# An antibody Fv against the secretin TraK

The binder covered a surface of strands and adjoining loops on TraK, a type-F conjugative transfer system secretin from an unclassified Endozoicomonas. This surface combined hydrophobic side chains, scattered charges and backbone groups open to hydrogen bonding. All structures and all gains or losses in binding were computed, and none was checked by experiment.

Target sequence: MNKTHVVSVCLYCSLTLAAAPVKLQVSPGQQQPVTLSRLHLNRIVTPFAAPQIRTIDQADIRIEGSVIYLSSQQEKPFVVYITPHDNESHALSLLVTPLDVPPKEIQLSLSKQWQQKNQP

Starting Fv: VH: QVQLQQSGAEVKKPGESLKISCKGSGYTFTDSSIGWVRQMPGKGLEWMGIILLPDSDIRYSPSFQGQVTISADKSISTAYMQWSSLKASDTAMYYCARRAIEYDPSSKAYKLSDKPIWGQGTMVTVSS VL: DIQMTQSPSTLSASVGDRVTITCRASQSIRNRLAWYQQKPGKAPKLLIYQASKLESGVPSRFSGSESGTEFTLTISSLQPDDFATYYCQQLFLSSYTFGQGTKLEIK

Modelled complex:
């Protein structure tokens, strides 16, 4: 019996290498422009252990630990607010422009200037 | 009105470093992307990589991953390509090209423009 | 990566001829295709965008069409200024690859 199994691994490697994460330092109260894929699921790594997110109703959201998985077929720019679990006023604000790009990973960290001003 | 001005021609020896520039004017630099294209003498156009300026998202062609570094300085509306150690095979014309992030009425969505604007090119010659 | 296969690589023609250059994408790129003309020592010049739309200032003898993943550039009546190298580029998803090019030579 000649059964040819399609070895799928090499074709996936040639189509997409995992894109390097986009690393952004953000401050509460300052809106950060980002671009996300409107074709694929995007990954947002937050600086919060259990983040909460508010955004448009058309976005599909799943949260796992500190990570937000976001997809949207929204055609126009939209805002995403990300807050710590305890609903503090330290919301991160992203202005998302959906584009025809491969899946993205965005890694958010709090800016050093803001951290210095707001340390316990 | 929209213009990309590239840095001047370079003559280098193998093993030297090089950073070439692409300065945008006549538009909002951060509402766009800058792509880079190589053309070896007598050869075709090769797409090398792109930087999306709103969030500095950088993507490389697999053929150029690890061979060059793309970057930008938003404060002076300038994108860069950099080699840490040039080879003779890096001899080529290098173009930058801008694609605006813009609303397309026909698709009712934002996209990278389908009408790239090109810089004049930077000739890089690497020889002993 | 999306592969762009351009043909022919070289085309000999006379002034007044109708010429056709073809690019085929390895997957759907919607209408996100550009055609360029390039002369030696110059940056590529945009002729056609979105597969079929003529860029401002480009003569109407240039036209573009699409059928599925096949794209065609046509010059209806070749002029002396049209002898150059032509490239397609897909602008849908990175890597934004080019066809191999077509050198259009005077016969």
């Amino acid at each position: 019996m000649n059964k040819t199994h399609v070895v799928s691994v090499c074709l996936y490697c040639s189509l997409t290498l995992a894109a390097a994460p986009v690393k952004l330092q953000v401050s509460p109260g300052q809106q950060q422009p980002v671009t996300l894929s409107r074709l694929h699921l995007n990954r947002i790594v937050t600086p919060f252990a259990a983040p909460q997110i508010r955004t448009i109703d058309q976005a599909d959201i799943r949260i796992e630990g500190s990570v937000i998985y976001l997809s949207s077929q929204q055609e126009k720019p939209f805002v995403v607010y990300i807050t710590p679990h305890d609903n503090e006023s330290h919301a991160l604000s992203l202005l998302v422009t959906p584009l025809d790009v491969p899946p993205k990973e965005i890694q958010l960290s709090l800016s050093k200037q803001w951290q210095q001003k707001n340390q316990p | 009105q929209v213009q990309l001005q590239q840095s001047g021609a370079e003559v280098k020896k193998p093993g030297e470093s090089l950073k070439i520039s692409c300065k945008g004017s006549g538009y909002t630099f951060t509402d766009s992307s800058i792509g880079w294209v190589r053309q070896m003498p007598g050869k075709g156009l090769e797409w090398m990589g792109i930087i999306l300026l709103p969030d500095s998202d950088i993507r490389y062609s697999p053929s150029f991953q690890g061979q060059v570094t793309i970057s930008a300085d938003k404060s002076i509306s300038t994108a860069y390509m950099q080699w840490s150690s040039l080879k003779a095979s890096d001899t080529a014309m290098y173009y930058c090209a801008r694609r605006a992030i813009e609303y397309d009425p026909s698709s009712k969505a934002y996209k990278l423009s389908d009408k790239p604007i090109w810089g004049q090119g930077t000739m890089v010659t690497v020889s002993s | 990566d999306i592969q762009m296969t351009q043909s022919p690589s070289t085309l000999s023609a006379s002034v007044g001829d109708r010429v056709t250059i073809t690019c085929r994408a390895s997957q759907s790129i919607r209408n996100r295709l550009a055609w360029y003309q390039q002369k030696p020592g110059k940056a590529p010049k945009l002729l056609i965008y979105q597969a079929s739309k003529l860029e401002s200032g480009v003569p109407s003898r240039f036209s573009g069409s699409e059928s599925g993943t096949e794209f065609t550039l046509t010059i209806s009546s070749l002029q002396p200024d049209d002898f150059a190298t032509y490239y397609c580029q897909q602008l849908f998803l990175s890597s934004y690859t080019f066809g191999q090019g077509t050198k259009l030579e005077i016969k």

Numbering runs sequentially along each chain, without an antibody scheme. In the starting model, heavy-chain D55 and D57 of CDR-H2 formed salt bridges with target K104. In CDR-H3, heavy-chain I101 rested on target L99, and heavy-chain Y110 shared a backbone hydrogen bond with target E75. Light-chain R30 and R32 paired with target D100, while light-chain L93 lay against target L39 and V101. Each trial was built on, and compared with, the best design so far, called the template.

## CDR-H3 and the light-chain loops

Trial 1 combined heavy-chain L112I with light-chain S94G and outperformed the starting design in silico. Heavy-chain L112 had only grazed target L99, whereas isoleucine, which branches nearer the backbone, packed against it. Light-chain position 94 traded a faint contact with target P102 for one with D100. Heavy-chain Y110 gained a backbone hydrogen bond to target R38, and light-chain R30 no longer sat near that like charge, although light-chain R32 lost its salt bridge. Closer packing and less repulsion may have contributed, but neither mutation was tested alone. Both were carried forward.

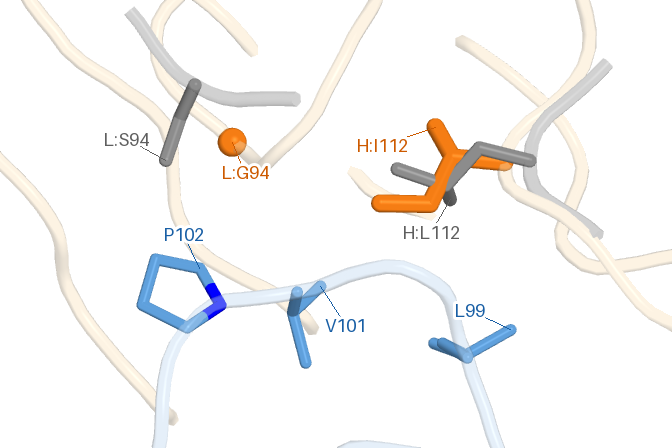
Heavy-chain L112I and light-chain S94G are shown near target L99, V101 and P102, with old side chains gray, new ones orange and target residues blue. These views use one predicted model apiece and draw its polar contacts as dashes; the text goes by what most predictions agree on, which may be fewer bonds.

In trial 2, heavy-chain Y103W with light-chain L93K underperformed in silico. Tryptophan lay against target E75 and K76, where tyrosine had only brushed K76. The lysine, however, kept no stable contact, giving up leucine's packing with target V101, and heavy-chain Y110 lost its bond to target R38. Charge probably suited this hydrophobic spot poorly, though either mutation could have been responsible. The template stood.

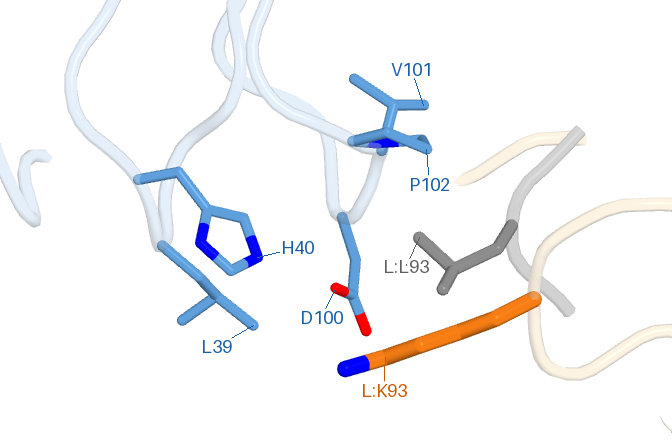
Light-chain L93K is shown with target L39, D100 and V101.

Heavy-chain I101V and light-chain R30P, paired in trial 3, underperformed the template in silico and were dropped. The shorter valine still reached target L99, but heavy-chain I112 no longer did. Proline, being uncharged, could not replace arginine's salt bridge to target D100, and the bond from heavy-chain Y110 to target R38 also disappeared. Any of these losses could have mattered.

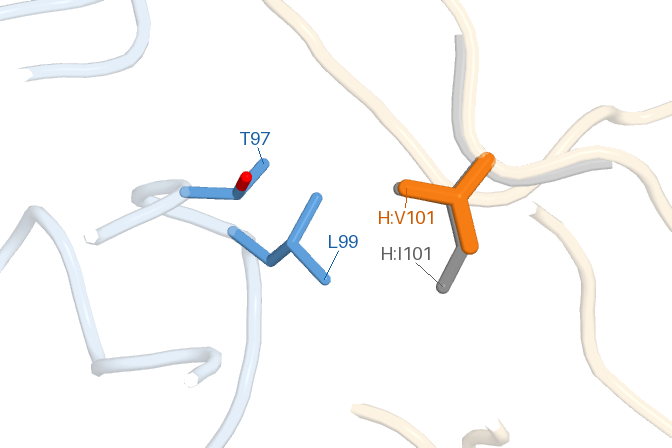
Heavy-chain I101V appears beside target T97 and L99.

## CDR-H2 around target K104

Trial 4 introduced heavy-chain D57I and I101A, and the variant underperformed by a wide margin in silico. In the template, the aspartate had touched target V22 and paired with K104, while the isoleucine had covered target L99. The variant could not be placed reliably on the target, so its contacts were unknown. Removing a charge partner and a hydrophobic contact together was a plausible cause. Neither mutation was kept.

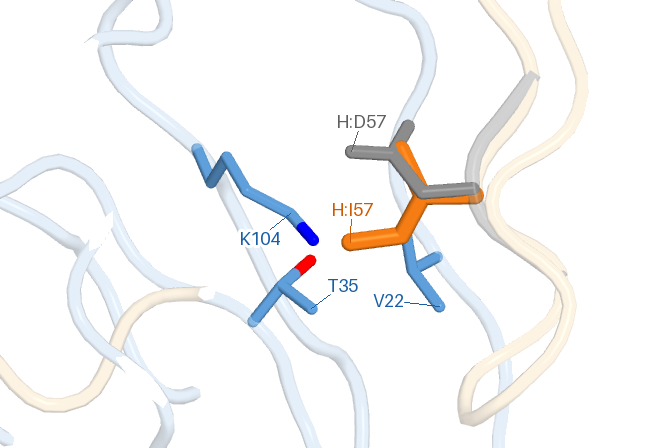
Heavy-chain D57I is shown near target V22, T35 and K104, with the variant laid onto the template's pose.

With heavy-chain S56G and R59I, trial 5 outperformed the template in silico. Neither serine nor glycine at heavy-chain position 56 held a lasting contact. Heavy-chain R59 had touched target V101 while bringing its positive charge close to target K104. Isoleucine carried no charge and packed against target V101 and P102. Relief of repulsion was a reasonable explanation, although glycine might also have helped the loop adjust. Both mutations entered the template.

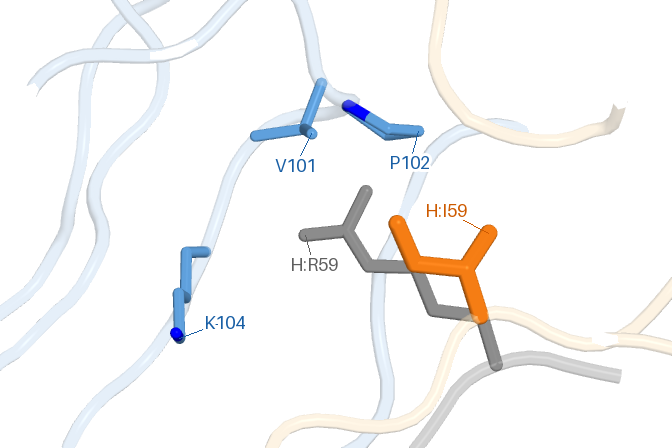
Heavy-chain R59I is drawn with target V101, P102 and K104.

## Along CDR-H3 and its neighbouring loops

Trial 6, heavy-chain K115R alone, roughly matched the template in silico. Both side chains were positive and neither engaged the target steadily, consistent with the lack of effect. Lysine was retained.

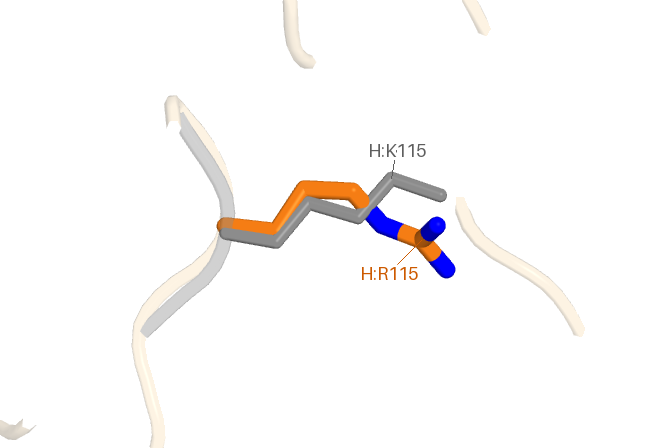
Heavy-chain K115R is shown with no target residue near enough to draw.

Heavy-chain I101R and light-chain L93M came together in trial 7 and greatly underperformed in silico. Arginine contacted target T97 instead of L99, abandoning a match between two hydrophobic side chains. Methionine preserved leucine's contacts with target L39 and V101 and added D100. Meanwhile, heavy-chain Y110 lost its backbone hydrogen bonds to target R38 and E75. This suggested a disturbed fit of CDR-H3, without establishing which mutation caused it. Both were discarded.

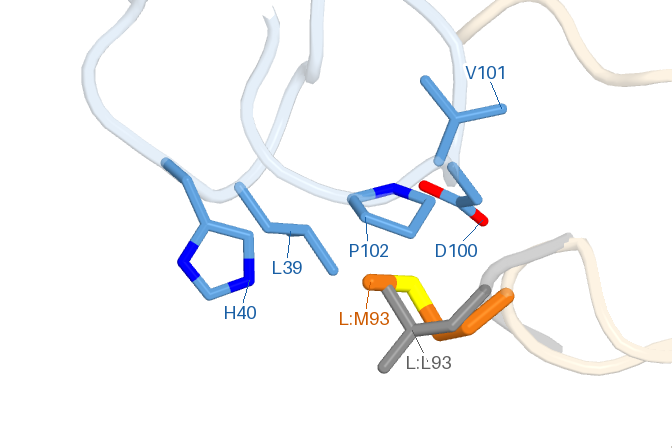
Light-chain L93M appears among target L39, D100 and V101.

In trial 8, heavy-chain P105S performed about as well as the template in silico. Neither proline nor serine made a stable target contact, and a new contact between heavy-chain Y110 and target K76 brought no evident benefit. The template kept its proline.

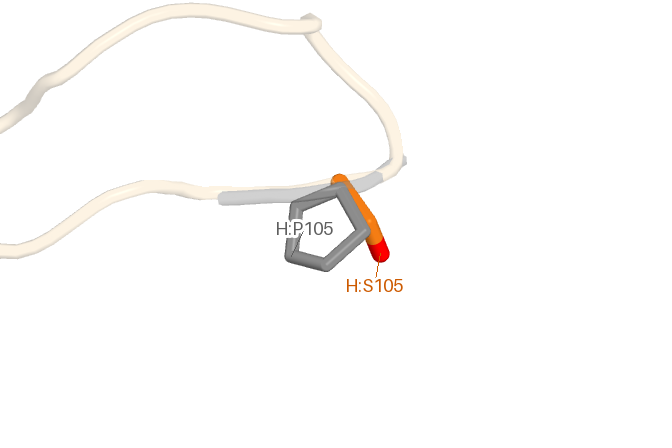
Heavy-chain P105S is shown with the old binder laid onto the new pose and no target residue close enough to draw.

Trial 9 joined the heavy-chain reversion I59R to heavy-chain Y110P, a pair that underperformed in silico and was not adopted. The restored arginine touched target P102 but lost isoleucine's contact with V101. Proline kept tyrosine's packing with target P77 and T97 and the bond to R38, but not the backbone bond to target E75. Proline lacks an amide hydrogen to donate, which could explain that loss. The cost could not be divided between the mutations.

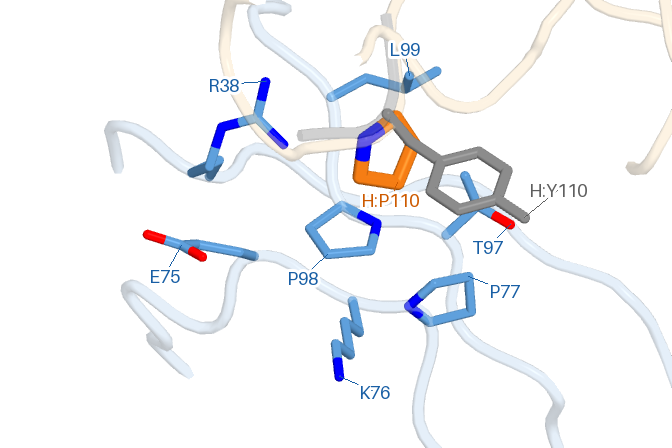
Heavy-chain Y110P is shown with target R38, E75, P77 and T97.

## The target's strands and the loop around D100

The variant in trial 10 carried heavy-chain D57E and light-chain L93R, and it underperformed severely in silico. Glutamate maintained aspartate's contact with target V22 and its salt bridge to K104, yet heavy-chain L52 and D55 lost their packing against target T35. Arginine kept leucine's contact with target L39 but not with V101. The longer acid may have shifted CDR-H2, or the arginine may have fitted its hydrophobic surroundings poorly. The template was unchanged.

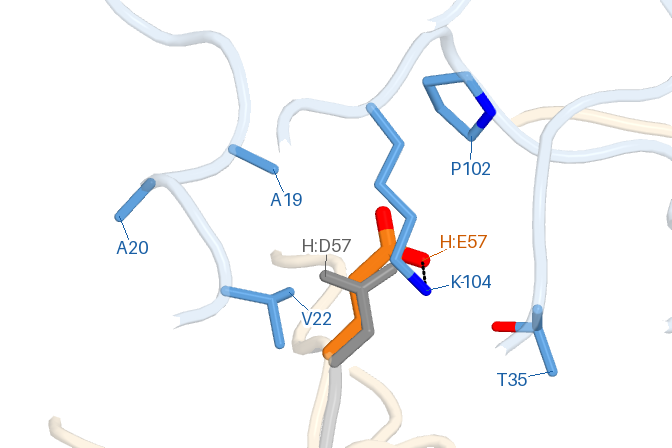
Heavy-chain D57E is drawn near target V22, T35 and K104.

Trial 11 tested heavy-chain P54F with light-chain L93N, which together strongly underperformed in silico. Proline had rested on target T35, whereas phenylalanine spread across P33, V34 and T35. The polar asparagine touched target P102 in place of L39 and V101. Heavy-chain L52 lost contact with target T35, and heavy-chain Y110 lost its backbone bonds to target R38 and E75. The ring's broader reach apparently did not offset these losses, and both mutations were left behind.

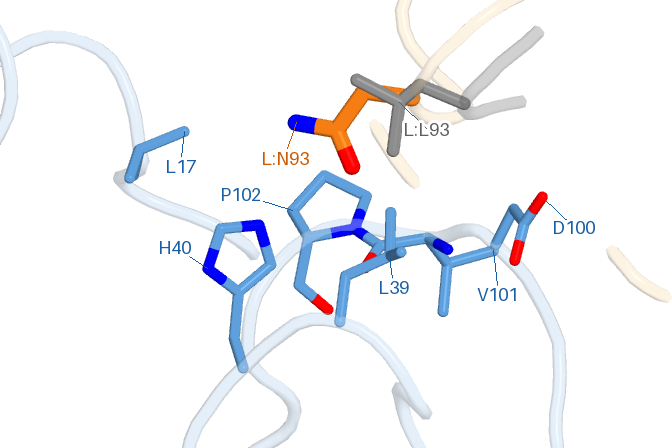
Light-chain L93N appears with target L39, V101 and P102.

Heavy-chain K111Q, the only mutation in trial 12, outperformed the template in silico and was carried forward. Lysine and glutamine alike just brushed target L99. Heavy-chain Y110 gained contact with target K76, but the same gain had made no evident difference in trial 8, so the contacts did not explain the result. Removing a positive charge may have helped.

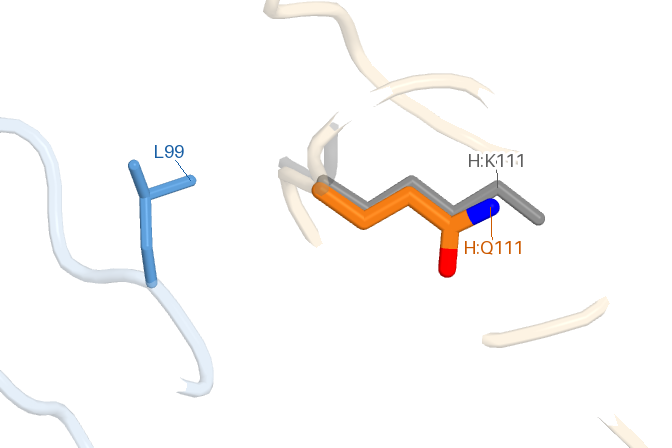
Heavy-chain K111Q is shown beside target L99.

In trial 13, heavy-chain P54Y alone produced a design that underperformed by a large margin in silico. Tyrosine retained proline's contact with target T35 and extended to P33 and T97. However, heavy-chain Y110 lost its bond to target E75 and its contact with K76, and heavy-chain I112 came away from target L99. As with phenylalanine in trial 11, a bulky ring here coincided with losses in CDR-H3, suggesting that it altered how the Fv was seated.

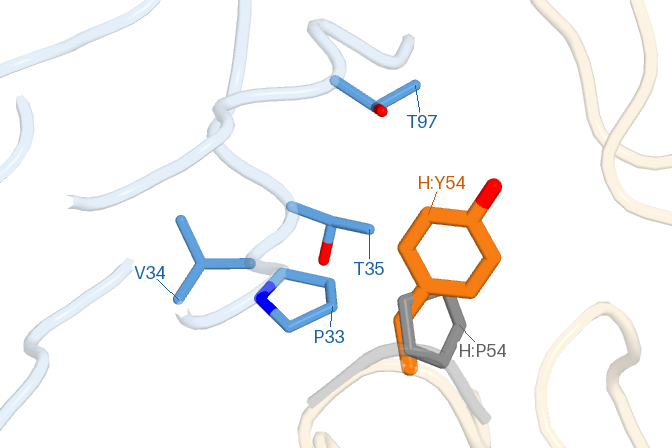
Heavy-chain P54Y is drawn with target P33, V34, T35 and T97.

Light-chain R30Y and G94R made up trial 14, which greatly underperformed in silico. Tyrosine forfeited the salt bridge to target D100 and found no stable contact of its own. The new arginine only skimmed target L17, where glycine had skimmed D100, and heavy-chain I112 lost its packing with target L99. The missing charge pair echoed trial 3, although neither trial isolated it. Neither mutation was retained.

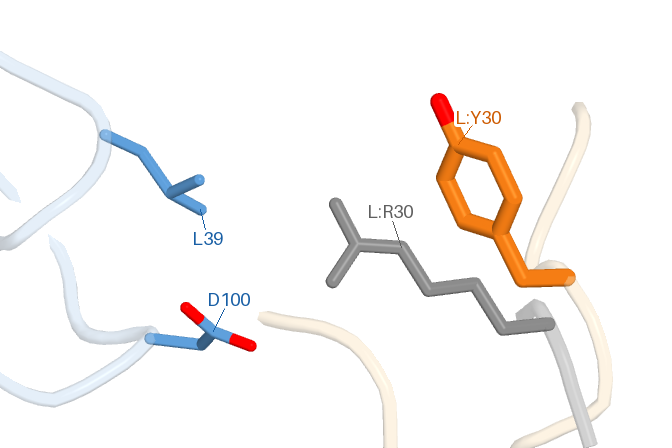
Light-chain R30Y appears near target L39 and D100.

## The interface as a whole

The best design was the template from trial 12, which far outperformed the starting Fv in silico and had a confidently predicted interface. It carried heavy-chain S56G, R59I, K111Q and L112I, together with light-chain S94G.

Final Fv: VH: QVQLQQSGAEVKKPGESLKISCKGSGYTFTDSSIGWVRQMPGKGLEWMGIILLPDGDIIYSPSFQGQVTISADKSISTAYMQWSSLKASDTAMYYCARRAIEYDPSSKAYQISDKPIWGQGTMVTVSS VL: DIQMTQSPSTLSASVGDRVTITCRASQSIRNRLAWYQQKPGKAPKLLIYQASKLESGVPSRFSGSESGTEFTLTISSLQPDDFATYYCQQLFLGSYTFGQGTKLEIK

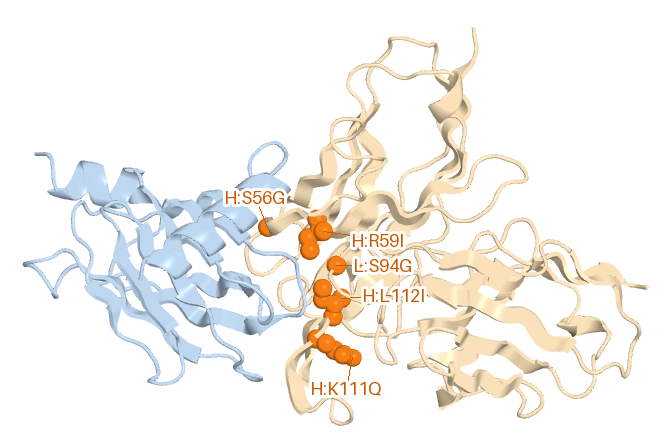
The whole final complex is shown with the target pale blue, the binder pale orange and the side chains that differ from the start as orange spheres.

In CDR-H2, the predictions favored short acidic side chains at heavy-chain positions 55 and 57 facing target K104. Heavy-chain D55, never varied, also hydrogen-bonded to target T35. The preferred designs covered the target's hydrophobic residues with aliphatic ones: heavy-chain I101 and I112 on target L99, heavy-chain I59 on target V101, and light-chain L93 on target L39 and V101. They also kept positive light-chain R30 opposite target D100, and the backbone of heavy-chain Y110 bonded to target R38 and E75. Most of these preferences were inferred from paired mutations.

Single mutations gave firmer evidence: the predictions favored neutral glutamine over lysine at heavy-chain position 111, and compact proline over tyrosine at heavy-chain position 54. They disfavored designs with an aromatic ring at that latter position, a smaller or charged replacement for heavy-chain I101, or a polar or charged replacement for light-chain L93. Every variant seen to lose the backbone bond to target E75 underperformed in silico, even when a larger side chain added contacts elsewhere.